Scientist: An aspartate, one of two side by side in a loop, marks this site on a bacterial polyketide cyclase, next to a helix bearing two lysines. The binder is an antibody Fv.

The target is: MKGGCMAHPGSNSFKHLVEKWAEAYNSHNADAIAELYHDDAVNTQIPYPSPVQGREGIRAVYKKTFQAFPDIRLEVEKLLENGDGAAIEWVFKGTMSGDFAGHPPTGRGFNMRGCEVFQFREGKIISQHGYWDKQTMFSQLGI

The starting design is: VH: QVQLQESGPGLVAPSQSLSITCTVSGFSLTDSGVNWVRQPPGKGLEWLGMIRSDGETYYNSALKSRLSISKDNSKSQVFLKMNSLHTDDTARYYCARNNGGIMGYWGQGTTVTVSS VL: DIVLTQSPASLSASVGETVTITCRASGNIYERLAWYQQKQGKSPQLLVYYADDLKDGVPSRFSGSGSGTQYSLKINSLQPDDFGSYYCQHINFTPTFGGGTKLEIK

In silico complex, binder last:
């Protein structure tokens, strides 16, 4: 029985913060999703050699992502949390109708799985790591 | 409104140390870091180092042995110290808010002349 | 460390012309590039970040582009206020600047 499913008034569970992030992602609003990050946050996508730092850089990268994949959608399939963060398994789907990763649009779609690990400070994302297979995505996109 | 202002010694003798203070307003040093950049007369920009909101520091590898950056969050001040000055260290010294690795807000800069 | 090579080092142009300044990186920087303008006697000012994103308040006649190792800043229909020096910067925890391009009135 799940007797502990009632939300506490004022609870700031990391599940709630991840759900806000996923909702903002699926709205394709780079400004809204950037506001979920601490000003000095770091987003490290493991397939890339350099992290994206700060709210403004994160906003810029999301804007480029939504321009490249206007139909992109994220589904959270599993969520685990601990004392300062959460990890999720996700599915991302999208169609490459804009420039992406230095390649012109291919019109091809991707559908792939990955993992995102978040750490939070005062209700905002301070650290994010994305773990996914670049070759799988790029092969599906034809790049 | 974000502002930064540098305050330094103006003239310093070779082999001495340089200390510059950056006073910030319009943001908290617990939320954003600060970069130090210098520009010798008639030359380009050279990044010196940065202190993050959590106090972690990064330095230009060529200058690291002579640089120290620290801050006082409660006074909204960031400090640059450079040891063993040369005449080649003559430059205008800037602090700039670190905004995700970009520098959207700069101080006016302060000129430091290293001369005997 | 990533080395940025700007070209040309200097450029003369007339008001109304369109100019392009280039920045070549010593390795792939994945669009982690910013552009700054510095007018004579003033502090640098951010124009473009992440290769093609304009800072709020920057006129739309400025545009950035590029990917991989090759990046450009284009200025359409030059105005008198556009003359000065331009710098590219690798966006990183330990950033580096290009050597600059001085844009002078012809």
């Amino acid at each position: 029985m799940k007797g502990g499913c009632m939300a506490h008034p004022g609870s700031n569970s990391f599940k709630h913060l991840v759900e806000k992030w996923a909702e903002a992602y699926n709205s394709h609003n780079a400004d809204a999703i950037a506001e979920l990050y601490h000003d000095d946050a770091v987003n490290t996508q493991i397939p890339y050699p350099s992290p994206v730092q700060g709210r403004e850089g994160i906003r810029a990268v999301y804007k480029k992502t939504f321009q490249a994949f206007p139909d992109i959608r994220l589904e959270v399939e599993k969520l685990l949390e601990n004392g300062d963060g959460a990890a999720i398994e996700w599915v991302f789907k999208g169609t490459m109708s804009g420039d992406f990763a230095g390649h012109p649009p291919t019109g091809r779609g991707f559908n792939m799985r990955g993992c995102e690990v978040f750490q939070f400070r005062e209700g905002k994302i301070i650290s994010q790591h994305g773990y996914w297979d670049k070759q799988t995505m790029f092969s599906q996109l034809g790049i | 409104q974000v502002q930064l202002q540098e305050s330094g010694p103006g003239l310093v003798a070779p082999s001495q140390s340089l200390s510059i203070t950056c006073t910030v307003s319009g943001f908290s040093l617990t939320d954003s870091g600060v970069n130090w950049v210098r520009q010798p007369p008639g030359k380009g920009l050279e990044w010196l180092g940065m202190i993050r909101s959590d106090g972690e520091t990064y330095y230009n590898s060529a200058l690291k042995s002579r640089l120290s950056i620290s801050k006082d969050n409660s006074k909204s001040q960031v400090f640059l110290k450079m040891n063993s000055l040369h005449t080649d260290d003559t430059a205008r010294y800037y602090c700039a808010r670190n905004n995700g690795g970009i520098m959207g807000y700069w101080g006016q800069g302060t000129t430091v002349t290293v001369s005997s | 460390d990533i080395v940025l090579t700007q070209s040309p080092a200097s450029l003369s142009a007339s008001v109304g012309e369109t100019v392009t300044i280039t920045c070549r990186a010593s390795g792939n920087i994945y669009e982690r590039l910013a552009w700054y303008q510095q007018k004579q006697g003033k502090s640098p000012q951010l124009l473009v970040y992440y290769a093609d994103d304009l800072k709020d308040g920057v006129p739309s006649r400025f545009s950035g582009s590029g990917s991989g190792t090759q990046y450009s800043l284009k200025i359409n229909s030059l105005q008198p206020d556009d003359f000065g020096s331009y710098y590219c910067q690798h966006i990183n925890f330990t950033p580096t600047f290009g050597g600059g391009t001085k844009l002078e009135i012809k």

Colleague: All structures and outcomes here are computed, not measured. H: and L: mark the binder's heavy and light chains, and unprefixed residues are the target's. Numbering runs sequentially along each chain. Each round builds on the best design so far, the reference.

Scientist: What is the expected binding outcome of L:D53I, in CDR-L2?

Colleague: Likely improved, so it becomes the reference. The aspartate forms salt bridges with Lys63 and Lys64. Isoleucine gives those up to rest against Ala60, while H:Asn99 gains contact with Glu56. Exposed salt bridges compete with water, so covering the helix's small nonpolar patch may be worth more.

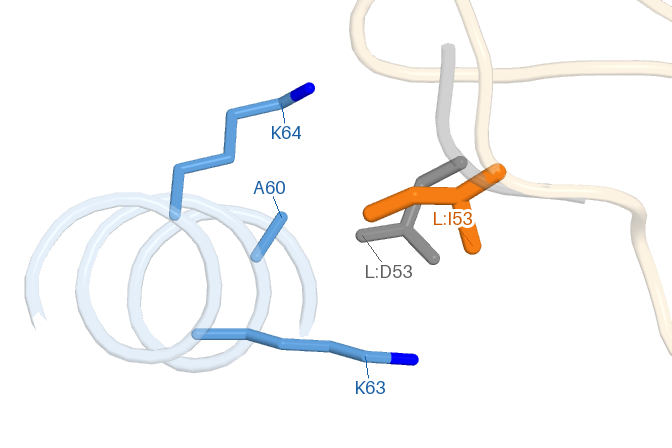
L:D53I beside Ala60, Lys63 and Lys64, with the old side chain gray, the new one orange and target residues blue. Here and below, any dashes link polar atoms that lie close in one sampled model; the text counts only contacts that most of the models share.

Scientist: With H:N99S in CDR-H3, what would you anticipate?

Colleague: A predicted improvement, and it is carried forward. Asparagine leans on Glu56, whereas serine hydrogen-bonds to Asp39. A small hydroxyl seems well suited to that carboxylate. CDR-H1 also gains hydrogen bonds to His38, Asp39 and Arg121, though L:Asn92 loses its backbone bond to Gln53.

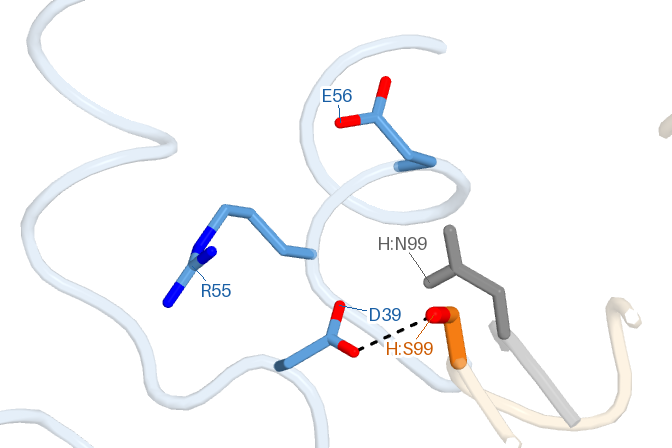
H:N99S with Asp39, Arg55 and Glu56.

Scientist: Is L:R32S, in CDR-L1, an improvement or a regression?

Colleague: A predicted regression, so the arginine stays. It hydrogen-bonds to the backbone of Ser50 and Pro51, which serine is probably too short to reach. Serine finds no lasting contact, and the salt bridge from L:Asp52 to Lys64 also goes, although L:Tyr49 gains a bond to Glu56.

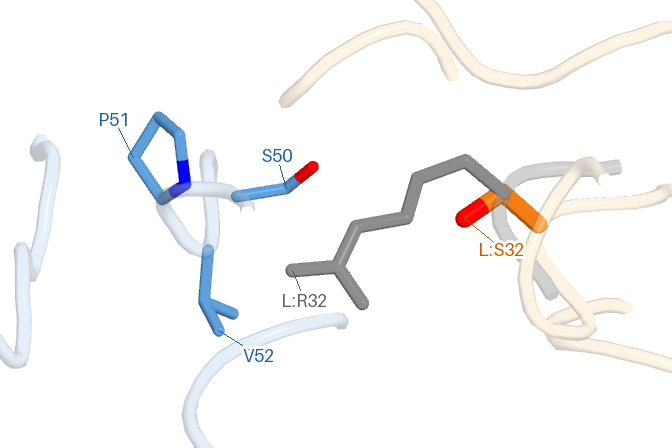
L:R32S with Ser50, Pro51 and Val52.

Scientist: What affinity change is expected for H:D31I/L:Y30G, in CDR-H1 and CDR-L1?

Colleague: A large computed decrease, and neither is kept. H:Ile31 still touches His38 and keeps a backbone bond to Asp39, but lacks the aspartate's hydrogen bond to His38 and salt bridge with Arg55. L:Gly30 loses the tyrosine's contact with Pro49. Both chains give something up, so the blame cannot be apportioned.

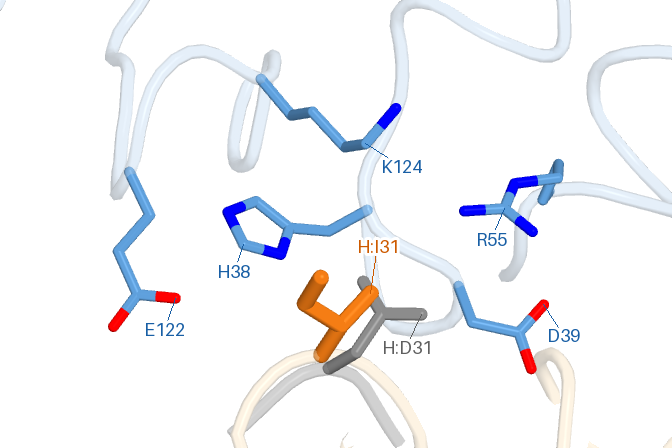
H:D31I with His38, Asp39, Arg55, Glu122 and Lys124.

Scientist: How should H:G100Q, in CDR-H3, compare with the reference?

Colleague: Binding is predicted to be severely impaired, so glycine stays. Glycine only grazes Asp39, Gln53 and Gly54. Glutamine hydrogen-bonds to Asp39 and presses against Gly54 and Glu56, but H:Arg52 and L:Arg32 lose bonds to the backbone of Asp40 and Pro51, respectively. A long side chain here may push its neighbours out of position.

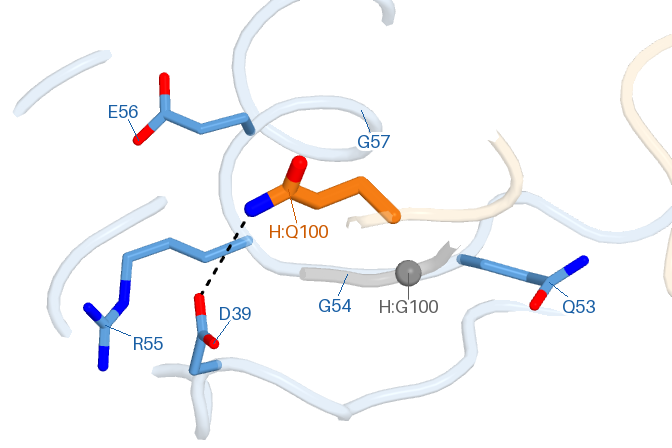
H:G100Q with Asp39 and the stretch from Gln53 to Gly57.

Scientist: What would you anticipate from H:S32Y/H:S53R, in CDR-H1 and CDR-H2?

Colleague: A modelled improvement, and both join the reference. The serines hydrogen-bond to Asp39 and Asp40, respectively. Now H:Tyr32 lies against Asp39 and Arg55, bonding to the latter, while H:Arg53 touches His38 and forms a salt bridge with Asp40. H:Ser99 gains bonds to the backbone of Arg55 and Glu56, though H:Thr30 and H:Asp31 lose hydrogen bonds. Larger side chains may cover this patch better, but this round cannot credit either alone.

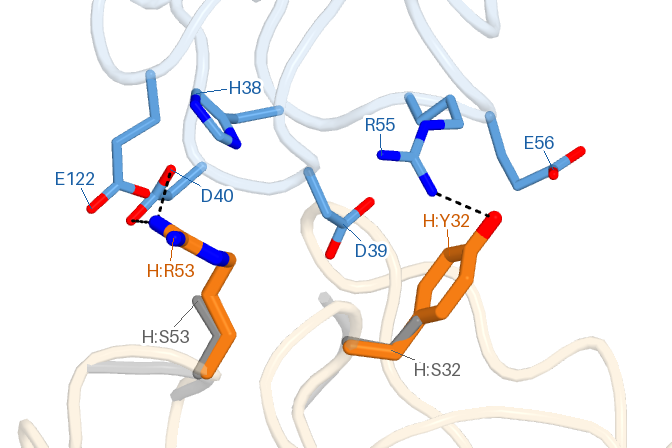
H:S32Y/H:S53R near His38, Asp39, Asp40 and Arg55, with the old binder laid onto the new pose.

Scientist: Is H:Y32W/H:R53S a step forward or back?

Colleague: Neither; it is predicted to perform on par, and the reference stands. Tryptophan lacks the tyrosine's hydrogen bond but covers Asp39, Arg55 and Glu56. Serine replaces the Asp40 salt bridge with hydrogen bonds. Either aromatic ring appears able to fill this spot.

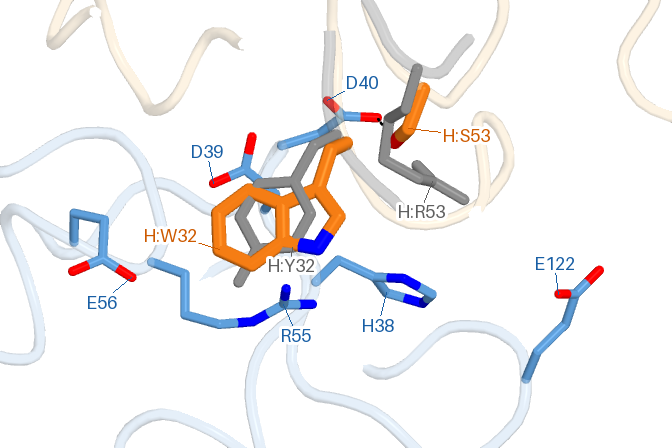
H:Y32W/H:R53S with His38, Asp39, Asp40, Arg55 and Glu56.

Scientist: What is the expected affinity change for L:Y30D/L:F93L, in CDR-L1 and CDR-L3?

Colleague: A predicted increase, and both are kept. Tyrosine rests on Pro49 and Ser50, whereas aspartate hydrogen-bonds to Ser50. Leucine touches Gln53, as phenylalanine does. Elsewhere, L:Glu31 gains a salt bridge with Lys64, and L:Tyr50 trades contact with Val52 for Ala60 and a backbone bond to Lys64. The pair may seat the light chain better on the helix.

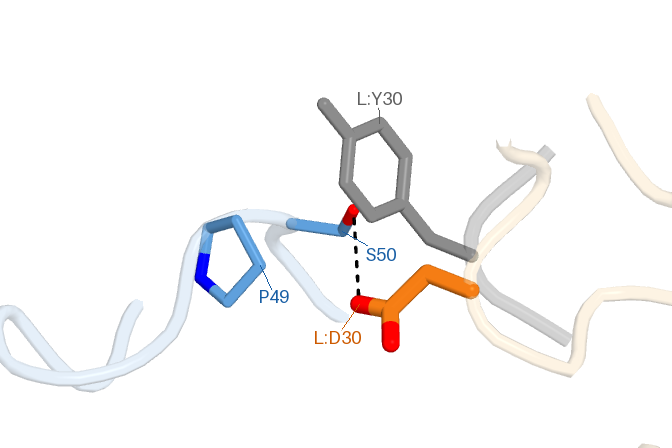
L:Y30D with Pro49 and Ser50.

Scientist: What binding outcome do you expect for L:D30I?

Colleague: Likely impaired relative to the reference, which keeps aspartate. Isoleucine touches Pro49 and Ser50, but its side chain cannot hydrogen-bond. The L:Glu31 bridge to Lys64 disappears, along with light-chain contacts on Val61 and Lys63. This suggests that a polar partner for Ser50 serves better than nonpolar bulk.

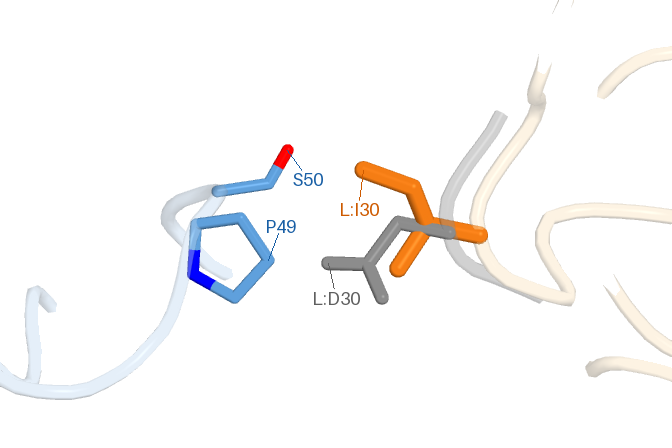
L:D30I with Pro49 and Ser50.

Scientist: If you tried H:G100P, what would you anticipate?

Colleague: Essentially no change in predicted binding, so glycine remains. Proline settles against Gln53 and Gly54, which glycine only brushes, and H:Arg52 loses its Asp40 salt bridge. A compact ring apparently fits where the longer glutamine does not.

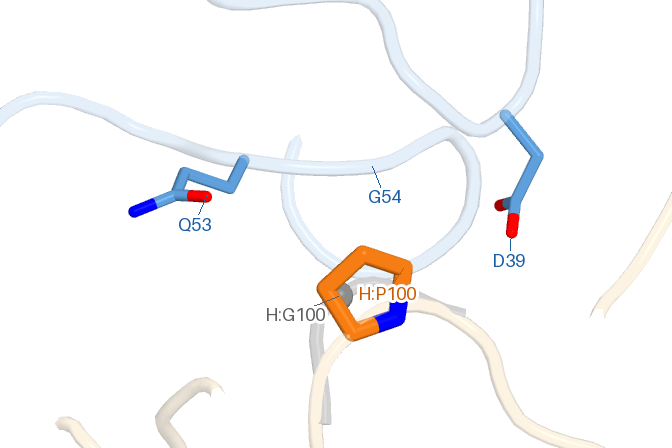
H:G100P with Asp39, Gln53 and Gly54.

Scientist: Is H:R53S alone an improvement or a regression?

Colleague: Neither; it is modelled on par, and arginine stays. Serine gives up the His38 contacts and the Asp40 salt bridge but hydrogen-bonds to Asp40, as does the backbone of H:Asp54. Since this reversal has no clear cost, H:Tyr32 probably accounts for more of their earlier joint gain.

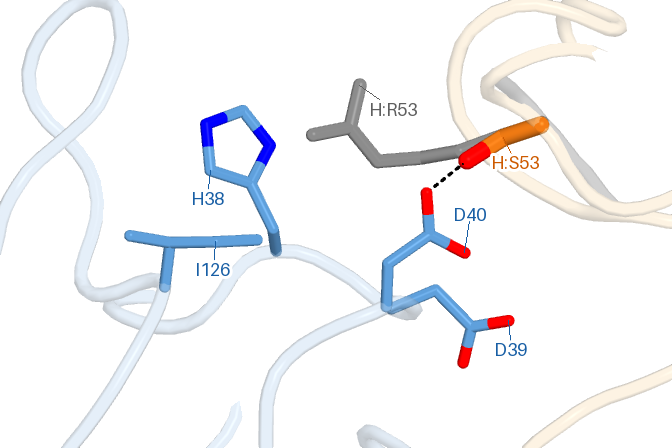
H:R53S with His38, Asp39, Asp40 and Ile126.

Scientist: How is affinity expected to change with H:R52T, in CDR-H2?

Colleague: A computed decrease, so it is dropped. Arginine forms a salt bridge with Asp40, while threonine has no stable hold on the target. H:Arg53 also ends up near the similarly charged Arg121. A long, positive side chain seems useful beside this acidic loop.

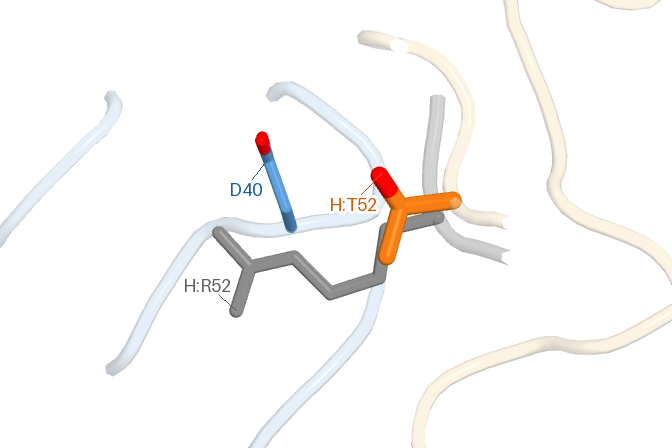
H:R52T with Asp40.

Scientist: What is the outlook for H:D31R/H:D54R, in CDR-H1 and CDR-H2?

Colleague: Predicted binding is comparable to the reference, which stands. H:Asp31 hardly reaches the target by now, and H:Asp54 sits near the like charge of Asp40. H:Arg31 pairs with Glu35 but approaches Arg55 and Lys124. H:Arg54 pairs with Asp40 but approaches Arg121, and H:Arg52 loses its bridge. On this surface of mixed charge, attraction and repulsion plausibly cancel.

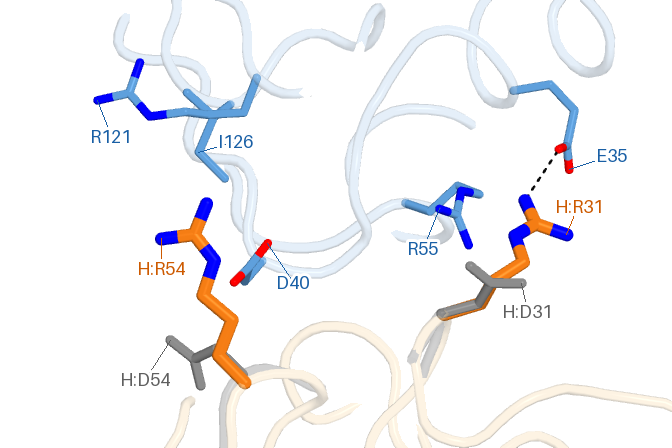
H:D31R/H:D54R with Glu35, Asp40, Arg55, Arg121 and Ile126.

Scientist: What would you anticipate from H:S99D?

Colleague: A steep predicted decline, so serine stays. Its hydrogen bonds to Asp39 and the backbone of Arg55 and Glu56 vanish, and aspartate puts a negative charge near both Asp39 and Glu56. Contacts with Asp40, Val61 and Lys63 are lost elsewhere. Swapping a hydrogen-bond donor for a repelling carboxylate is the likely cause.

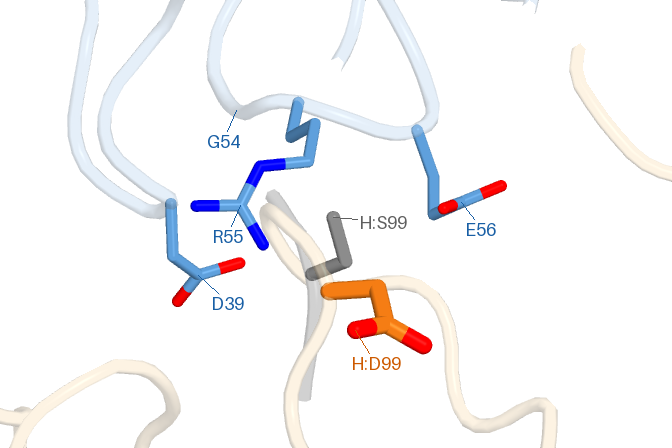
H:S99D with Asp39, Gly54, Arg55 and Glu56.

Scientist: Does H:D54N improve on the reference or fall behind?

Colleague: Neither; it is predicted to be level and is not adopted. Asparagine removes the like charge near Asp40 but scarcely touches it, and H:Arg52 loses its salt bridge. The repulsion may be mild, or its relief may be offset.

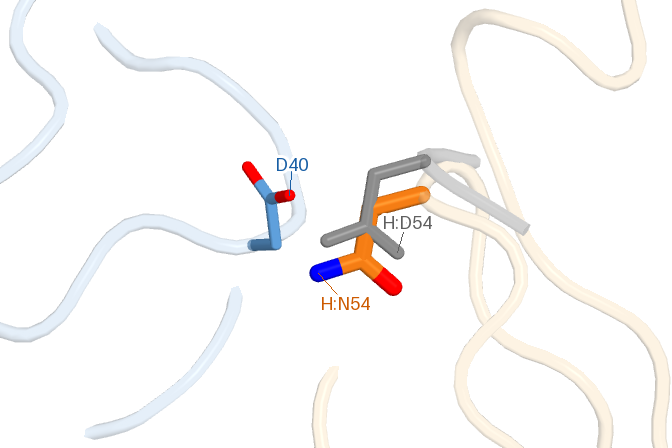
H:D54N with Asp40.

Scientist: What is the expected affinity change for H:R52K?

Colleague: None to speak of in the prediction, so arginine remains. Lysine only skims Asp40, without the salt bridge, yet avoids threonine's penalty. Positive charge nearby may therefore matter more than a precisely formed bridge.

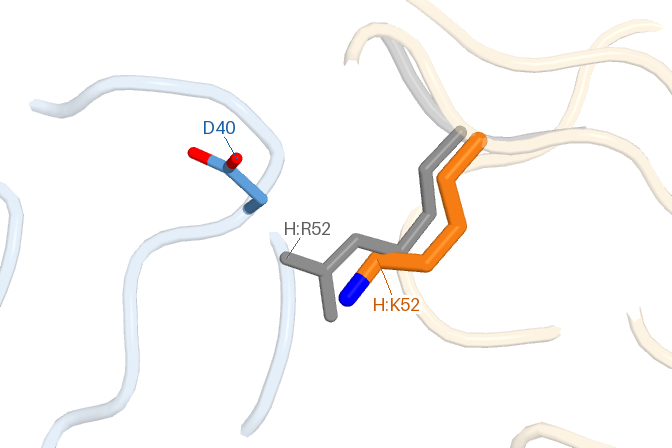
H:R52K with Asp40.

Scientist: What binding outcome is expected for H:R53S/L:D52E, in CDR-H2 and CDR-L2?

Colleague: Likely impaired, and neither is kept. Serine again hydrogen-bonds to Asp40 in place of arginine's wider contacts. Glutamate preserves the Lys64 salt bridge, but L:Tyr50 loses contact with Ala60 and Val61, and its backbone bond to Lys64. Since H:R53S alone is neutral, suspicion falls on L:D52E, alone or in combination; its extra carbon may shift the loop off the helix.

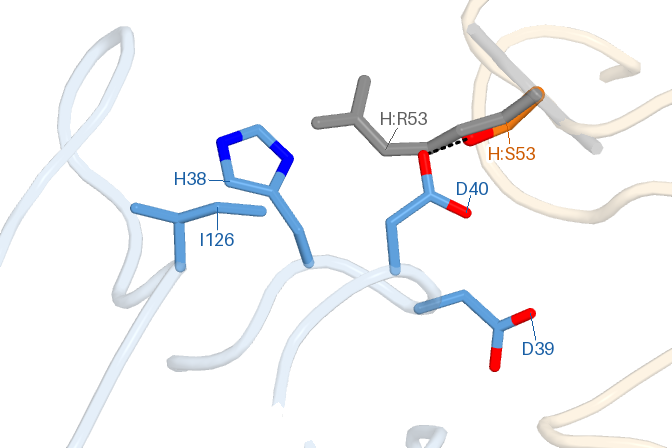
H:R53S with His38, Asp39, Asp40 and Ile126.

Scientist: Which design comes out best overall?

Colleague: The one carrying H:S32Y/H:S53R/H:N99S and L:Y30D/L:D53I/L:F93L. It is predicted to bind far better than the start, and its interface is modelled with confidence.

Its sequence is: VH: QVQLQESGPGLVAPSQSLSITCTVSGFSLTDYGVNWVRQPPGKGLEWLGMIRRDGETYYNSALKSRLSISKDNSKSQVFLKMNSLHTDDTARYYCARNSGGIMGYWGQGTTVTVSS VL: DIVLTQSPASLSASVGETVTITCRASGNIDERLAWYQQKQGKSPQLLVYYADILKDGVPSRFSGSGSGTQYSLKINSLQPDDFGSYYCQHINLTPTFGGGTKLEIK

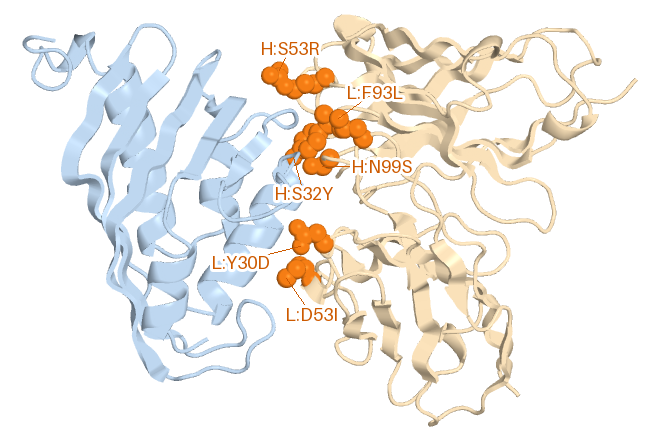
The whole final complex, with the target pale blue, the binder pale orange and side chains that differ from the start as orange spheres.

Scientist: So what does this target want from a binder?

Colleague: Around Asp39 and Asp40, the predictions favor a small hydrogen-bond donor at H:99, an aromatic ring at H:32 and a long, positive side chain at H:52. H:53 accepts arginine or serine, and H:100 accepts glycine or proline. Adding positive charge at H:31 and H:54 together brings no benefit, perhaps because basic residues flank the acids.

Along the helix, they favor nonpolar contact with Ala60 from L:Ile53, alongside L:Tyr49 and L:Tyr50, while L:Glu31 and L:Asp52 pair with Lys64. At the Ser50 loop, they favor hydrogen bonds from L:Asp30 and the far-reaching L:Arg32.

They weigh most heavily against an acid at H:99, glutamine at H:100 and the H:D31I/L:Y30G pair. They also disfavor short side chains at H:52 or L:32, isoleucine at L:30 and probably a longer acid at L:52.